Client: An arginine on one of the target's strands sits beside a patch of prolines and a valine. The target is a surface antigen domain-containing protein from Hyphomicrobiales, possibly just one domain of it.

Target sequence: MGASSESALWRGRSEDVTGSIAKPAPKLSRRLDAEDLRRAMAALGTALDPQGSGASVHWDNPQSGAKGSFTPTGQPYPIDAKVCRAFTAEISAEESVEKIQGHACREKSAEWALTEVKAVNKG

Starting minibinder, 91 residues: SKEDEKKMEKVFEIMEMLMEDFVGEVKNLKRKKKKDKGGKKELEREIENYKEYLYKQLKKYLKKAVPGLSDEEIEKILKLFMKEFENKLNN

Modelled complex:
């Protein structure tokens, strides 16, 4: 499942960065502006909410025309000091559609944060 | 030690978070299945699957996070968490 070169997220996980805290967090797509990302991350939090229906949650930004959806794909699971969950996403921006697999995690009382993003290919 | 106590508090905090998430999942499942005439037996099976999955995840996490615990200590802790889980499902 090699991410495309646009998956700078894995580039930032290079080999030995113990201060990887300074690395950029995974991004859903380079085609999204800051407001797109804020709206998308809010929708992701709703989609991963255990009280939710498990259905896709949609978001859009009328200013940019970007839009997308998130769908949880598994049950929550614990890792280290976090609880995590897998999802798939579809993002439409600049007349391009991207399909994504990812994981997000949260600590106590925190918002969901992306920990892994991969482009989905047939192969 | 103080480090061990803080580590254990964190471990229990994560286990509690996971348990609360599963409570939410089961309550949502119950709402979805209210309309299905044959759904009661299916619902019970699905709830049992959630319990089994939660138990396995908590056990695996606890063993990895606190490797010095004996099997007996682990089972005692898990029994308490699963009892709390069931209590929350019945509220």
């Amino acid at each position: 499942m090699g991410a495309s070169s646009e998956s700078a997220l894995w580039r930032g996980r290079s080999e030995d960065v113990t201060g990887s805290i300074a690395k950029p967090a995974p991004k859903l797509s380079r085609r999204l502006d800051a407001e797109d990302l804020r709206r998308a991350m809010a929708a992701l939090g709703t989609a991963l909410d255990p009280q939710g229906s498990g259905a896709s949650v949609h978001w859009d930004n009328p200013q940019s025309g970007a839009k997308g959806s998130f769908t949880p794909t598994g049950q929550p699971y614990p890792i280290d000091a976090k609880v995590c969950r897998a999802f798939t996403a579809e993002i439409s921006a600049e007349e391009s559609v991207e399909k994504i697999q990812g994981h997000a995690c949260r600590e106590k009382s925190a918002e969901w944060a992306l920990t892994e993003v991969k482009a989905v290919n047939k192969g | 030690s103080k480090e061990d106590e803080k580590k254990m508090e964190k471990v229990f905090e994560i286990m509690e978070m996971l348990m609360e998430d599963f409570v939410g999942e089961v309550k949502n499942l119950k709402r979805k299945k209210k309309k299905d005439k044959g759904g009661k037996k299916e619902l019970e099976r699905e709830i049992e699957n959630y319990k089994e999955y939660l138990y396995k995840q908590l056990k695996k996490y606890l063993k990895k996070a606190v490797p010095g615990l004996s099997d007996e200590e682990i089972e005692k802790i898990l029994k308490l968490f699963m009892k709390e889980f069931e209590n929350k499902l019945n509220n």

Consultant: That arginine is the target's R106, and the patch includes P50, P76, P78 and V83. The binder meets them with its first two helices. Every structure and binding effect here is computed, with nothing measured. Each design is compared with the template, the best design so far.

Client: Would M17->I with Y53->H make the binder worse or better?

Consultant: Worse, by prediction. The binder's M17 lies against the target's V83, R106, E107 and K108, while the shorter, branched isoleucine reaches only V83 and K108. H53 adds a hydrogen bond to the target's Q75, but the binder's K32 loses one to the S53 backbone. Reduced reach at 17 is a plausible cause, though the substitutions are not separated.

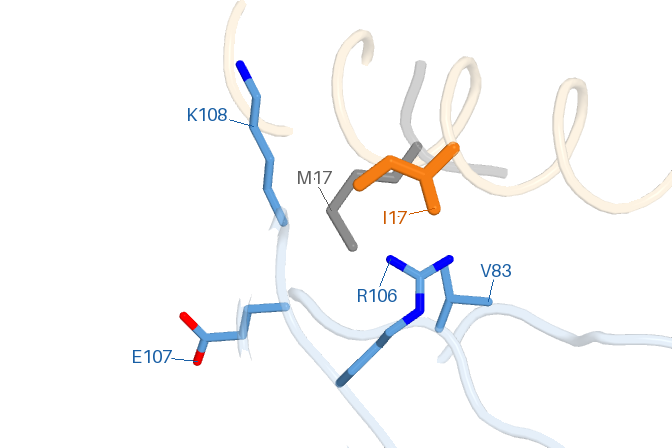
M17->I near the target's V83, R106, E107 and K108, with the old side chain gray, the new one orange and target residues blue. Throughout, dashed lines are the polar contacts of just the one model drawn; the description keeps to bonds found in a majority of the models.

Client: How does I14->D with K32->S compare with the template?

Consultant: It is predicted to fall far short, with no reliable bound arrangement. In the template, I14 rests on the target's A81, and K32 hydrogen-bonds to the S53 backbone. Aspartate may put an unwelcome charge near the target's D80, and serine may be too short to reach S53.

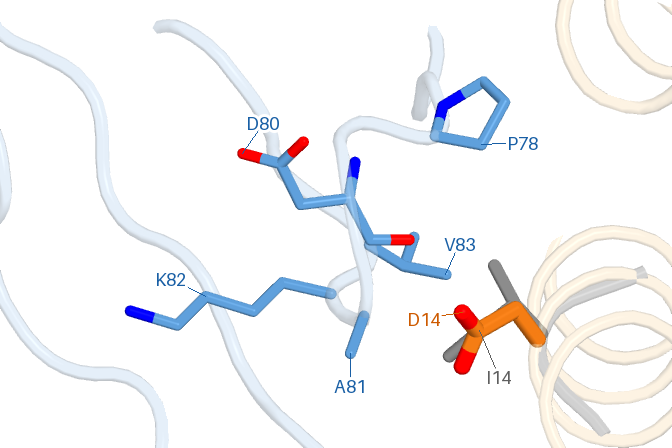
I14->D, overlaid on the template's pose, near the target's D80, A81 and K82.

Client: Does M17->Y with N28->L improve affinity?

Consultant: No, predicted affinity drops sharply, and the binder's placement is uncertain. Tyrosine puts a rigid ring where flexible methionine touches four target residues. Leucine cannot make N28's side-chain hydrogen bond to the target's G52 backbone. Either could contribute.

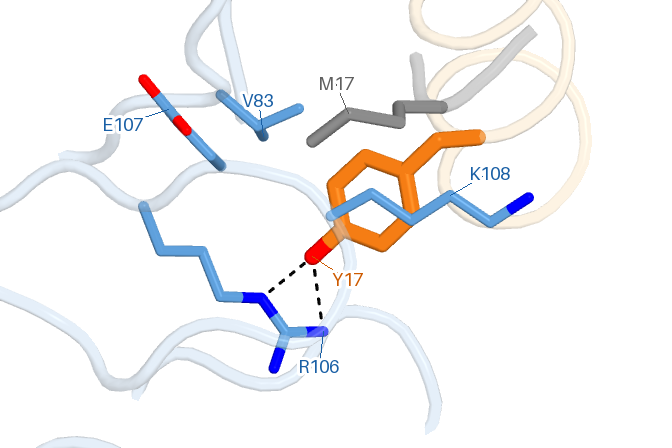
M17->Y beside the target's V83, R106, E107 and K108.

Client: Would M17->Q with K32->Y weaken or strengthen binding?

Consultant: Weaken it greatly, in the model, again without a dependable pose. Glutamine is about as long as methionine, but its polar tip may suit the target's V83 poorly. Tyrosine also replaces the lysine that bonds to the target's S53, so the blame is unresolved.

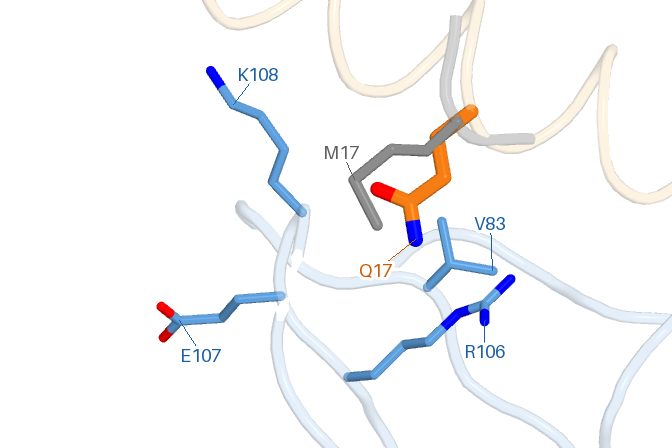
M17->Q beside the target's V83, R106, E107 and K108.

Client: How does D21->P measure up?

Consultant: Far below the template in predicted affinity, with no convincing placement. The binder's D21 forms a salt bridge with the target's R106 and touches P50 and P76. Proline removes the charge and probably distorts the first helix as well.

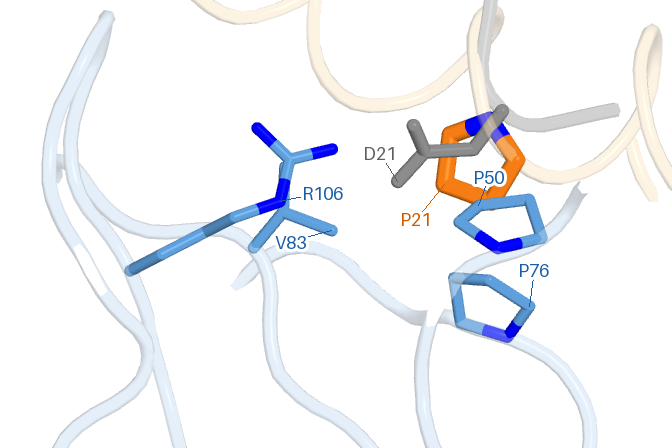
D21->P, overlaid on the template's pose, near the target's P50, P76, V83 and R106.

Client: Does affinity rise with I14->T and N28->V?

Consultant: Yes, predicted affinity improves, and this becomes the template. T14 still rests on the target's A81. V28 gives up the hydrogen bond to G52 and sits against Q51 and S53. The binder's L18 now reaches V83, while Y61 gains I79 and moves its backbone partner from D80 to A81. The pair may let the helices settle more snugly, though neither substitution can be credited alone.

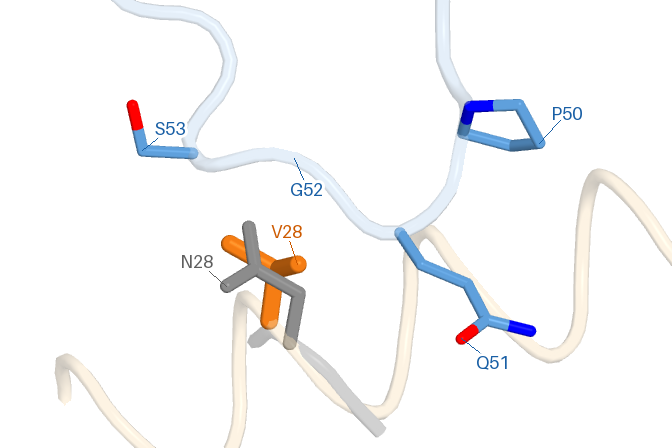
N28->V beside the target's P50, Q51, G52 and S53.

Client: Would D21->E with Y61->F be worse or better?

Consultant: Much worse, as computed. E21 keeps the salt bridge to the target's R106 and even adds contact with V83. F61 stays on P78 and trades I79 for D80, but without a hydroxyl it loses the hydrogen bond to the A81 backbone. That loss may matter, or the longer glutamate may crowd the interface.

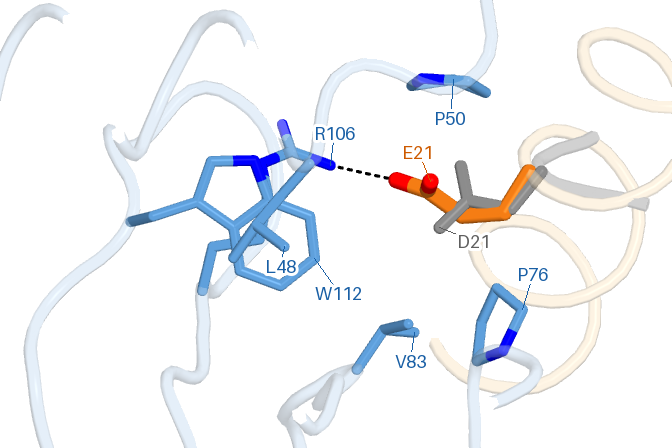
D21->E among the target's P50, P76, V83 and R106.

Client: Where does M17->F alone stand against the template?

Consultant: Far behind in predicted binding, with no trustworthy pose. Here the loss belongs to position 17. Phenylalanine is hydrophobic too, so the space by the target's V83 and R106 through K108 seems to need methionine's slender, flexible shape.

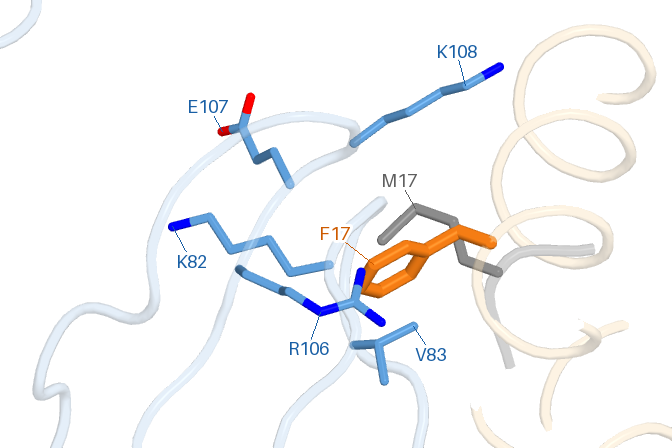
M17->F, overlaid on the template's pose, near the target's V83, R106, E107 and K108.

Client: Does E13->Y with E25->M improve affinity?

Consultant: No, predicted affinity is about steady, so the template stays. Y13 touches the target's K108 but cannot keep glutamate's salt bridge. M25 gives up a salt bridge to R85, keeps P50 and adds P76. The binder's K10 also loses touch with A81, and M17 with K108.

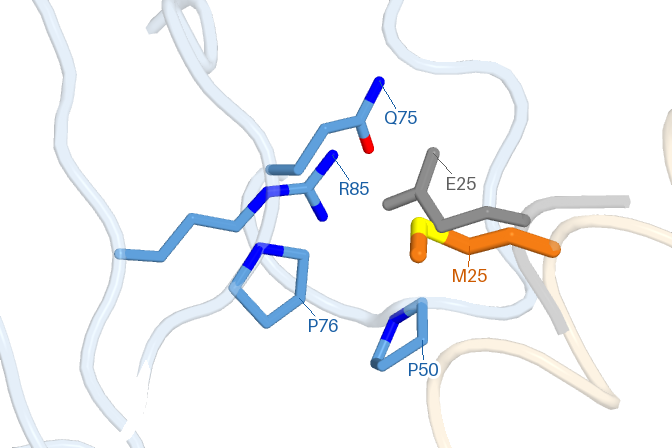
E25->M near the target's P50, Q75, P76 and R85.

Client: Would E25->M by itself hurt or help?

Consultant: It is predicted to help, and it joins the template. Covering the nonpolar rings of the target's P50 and P76 appears to be worth more than the salt bridge to R85. This also suggests that E13->Y cancels the gain in the previous design, perhaps by losing the charge pairing with K108.

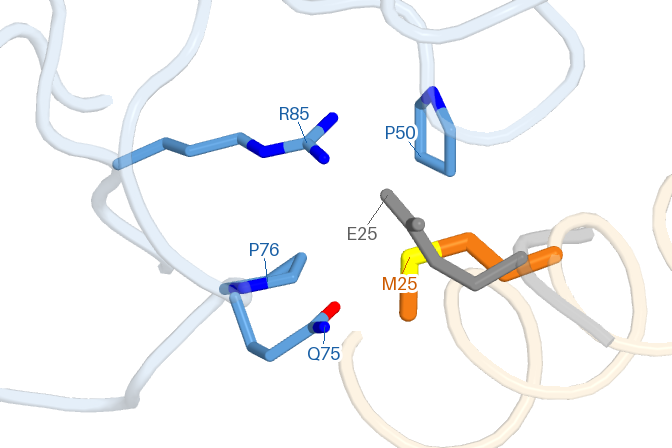
E25->M on its own, near the target's P50, Q75, P76 and R85.

Client: How does Y53->E with Q57->E compare?

Consultant: It closely matches the template in the prediction and is not carried forward. Y53 lies on the target's Q75 and Q57 on P78, whereas the glutamates only graze that stretch. The binder's F22 leaves P76, and Y61 bonds to the D80 backbone instead of A81. The contacts at 53 and 57 seem dispensable.

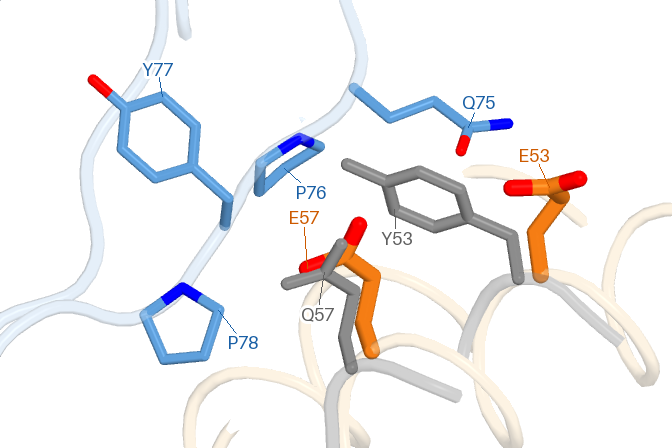
Y53->E and Q57->E facing the target's Q75, P76, Y77 and P78.

Client: Is affinity any higher with E13->Q and Y61->T?

Consultant: No, computed affinity falls steeply. Neutral Q13 loses the salt bridge to the target's K108 and finds no lasting partner. Little T61 just brushes P78, losing tyrosine's contact with I79 and its hydrogen bond to A81. Both designs that replace Y61 fare badly, which points to the tyrosine, though each carries a second substitution.

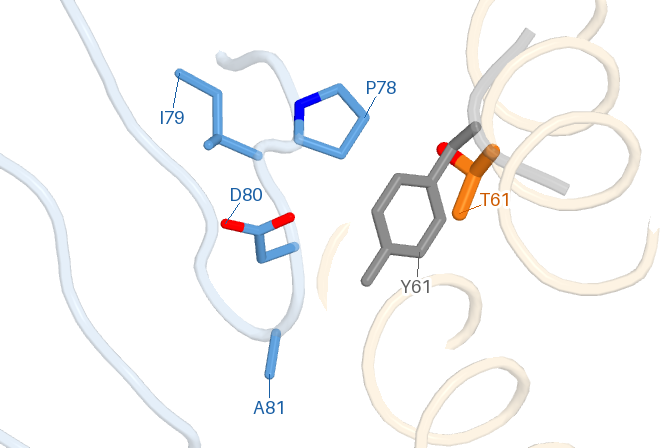
Y61->T near the target's P78, I79, D80 and A81.

Client: Would G24->A with K30->R make things worse or better?

Consultant: Better, according to the model, and both enter the template. G24 hardly reaches the target's P50 and Q51, while alanine's methyl group rests on P50. Alanine also favors a helix more than glycine does. Position 30 has no stable target contact as lysine or arginine, so A24 is the likelier source, though it is not tested alone.

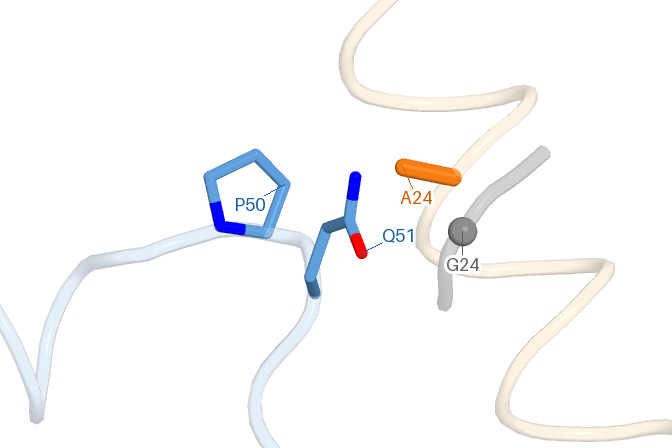
G24->A beside the target's P50 and Q51.

Client: How does E52->R fare against the template?

Consultant: About level in predicted affinity, so it is not kept. Neither side chain at this position on the second helix holds a contact with the target, which probably explains why reversing the charge matters little.

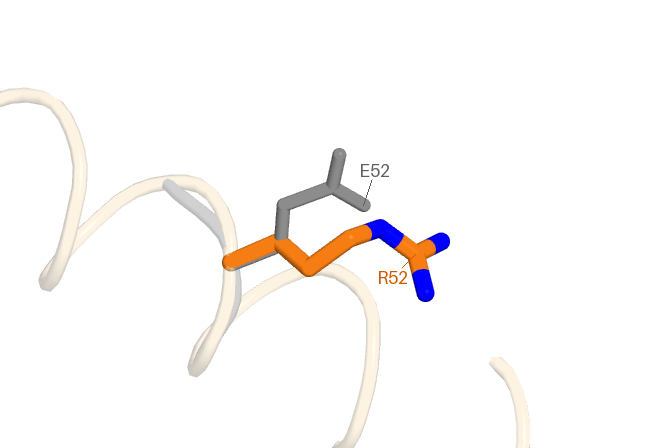
E52->R, with no target residue close enough to draw.

Client: Does E84->K improve affinity?

Consultant: No, it is expected to stay much the same, and the template is unchanged. Position 84 lies on the binder's third helix, where neither glutamate nor lysine engages the target.

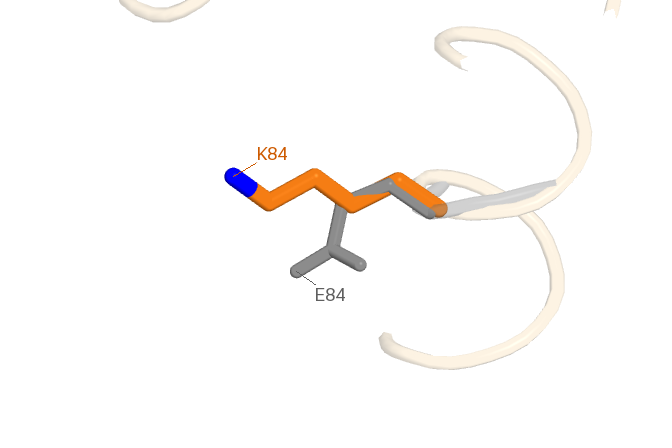
E84->K, with no target residue close enough to draw.

Client: Would M17->F with K33->L lower or raise affinity?

Consultant: Lower it greatly, by prediction, leaving no credible pose. K33 has no regular target partner, and M17->F alone already causes a similar collapse. The ring probably still fits poorly by the target's V83 and R106, despite the gains elsewhere.

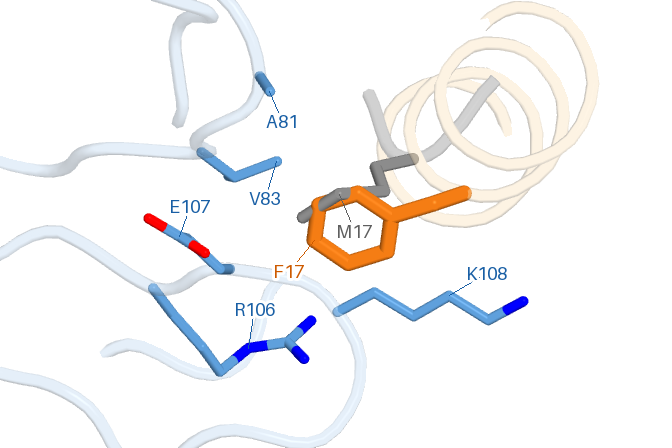
M17->F near the target's A81, V83, R106, E107 and K108.

Client: How does E13->D with Y50->K compare?

Consultant: Its predicted affinity is close to the template's, and it is not adopted. The shorter D13 no longer lies against the target's K108 but keeps the salt bridge. K50 replaces tyrosine's packing on Q75 with a hydrogen bond. The binder's F22 gains Q75, and K10 loses A81. At 13, charge may count for more than length.

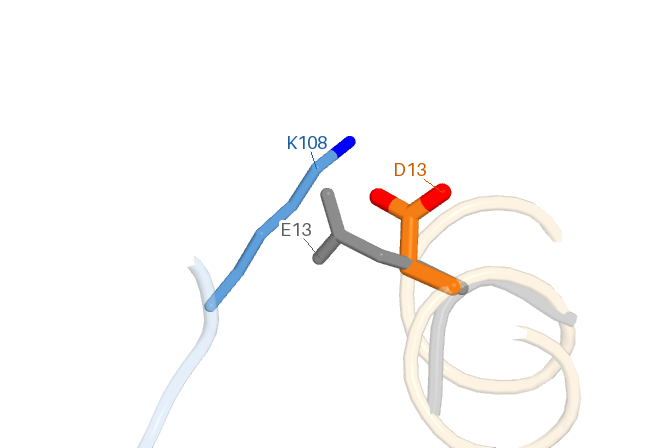
E13->D beside the target's K108.

Client: Which design is best overall?

Consultant: The one carrying I14->T, G24->A, E25->M, N28->V and K30->R. It is predicted to bind far better than the starting design, and its interface is modelled with confidence.

Its sequence: SKEDEKKMEKVFETMEMLMEDFVAMVKVLRRKKKKDKGGKKELEREIENYKEYLYKQLKKYLKKAVPGLSDEEIEKILKLFMKEFENKLNN

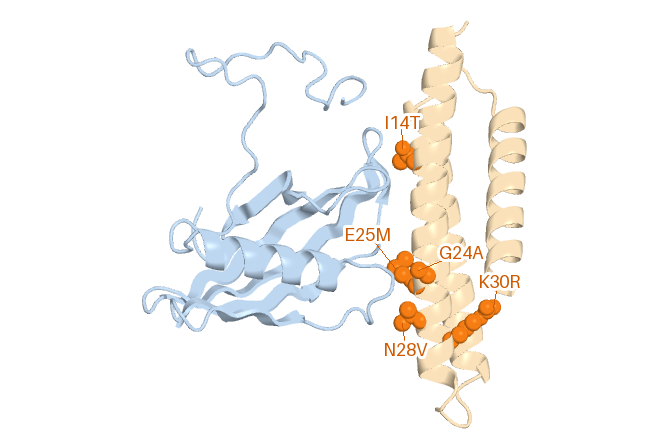
The whole final complex, with the target pale blue, the binder pale orange and side chains that differ from the start shown as orange spheres.

Client: What does this target want from a binder?

Consultant: The predictions favor a helix that lays nonpolar side chains over the target's prolines and valine, with acidic partners for R106 and K108. On the binder, that means flexible M17 against V83 and R106 through K108, L18 across P76 to P78 and V83, and M25 over P50 and P76. Aspartate at 21 pairs with R106, and glutamate or aspartate at 13 with K108.

Small side chains appear to suit the rest of that helix: T14 at the target's A81, A24 at P50 and V28 at Q51, though each arrives with another substitution. On the second helix, the models favor Y61, with its ring on P78 and I79 and a hydrogen bond to the A81 backbone. Binder positions 50, 53 and 57 look tolerant, and charge reversals at 52 and 84 make little difference.

The clearest things to avoid are phenylalanine at 17 and proline at 21. On the weaker evidence of paired substitutions, the predictions also disfavor the other replacements tried for M17, aspartate at 14, glutamate at 21, replacing Y61 and removing the negative charge at 13.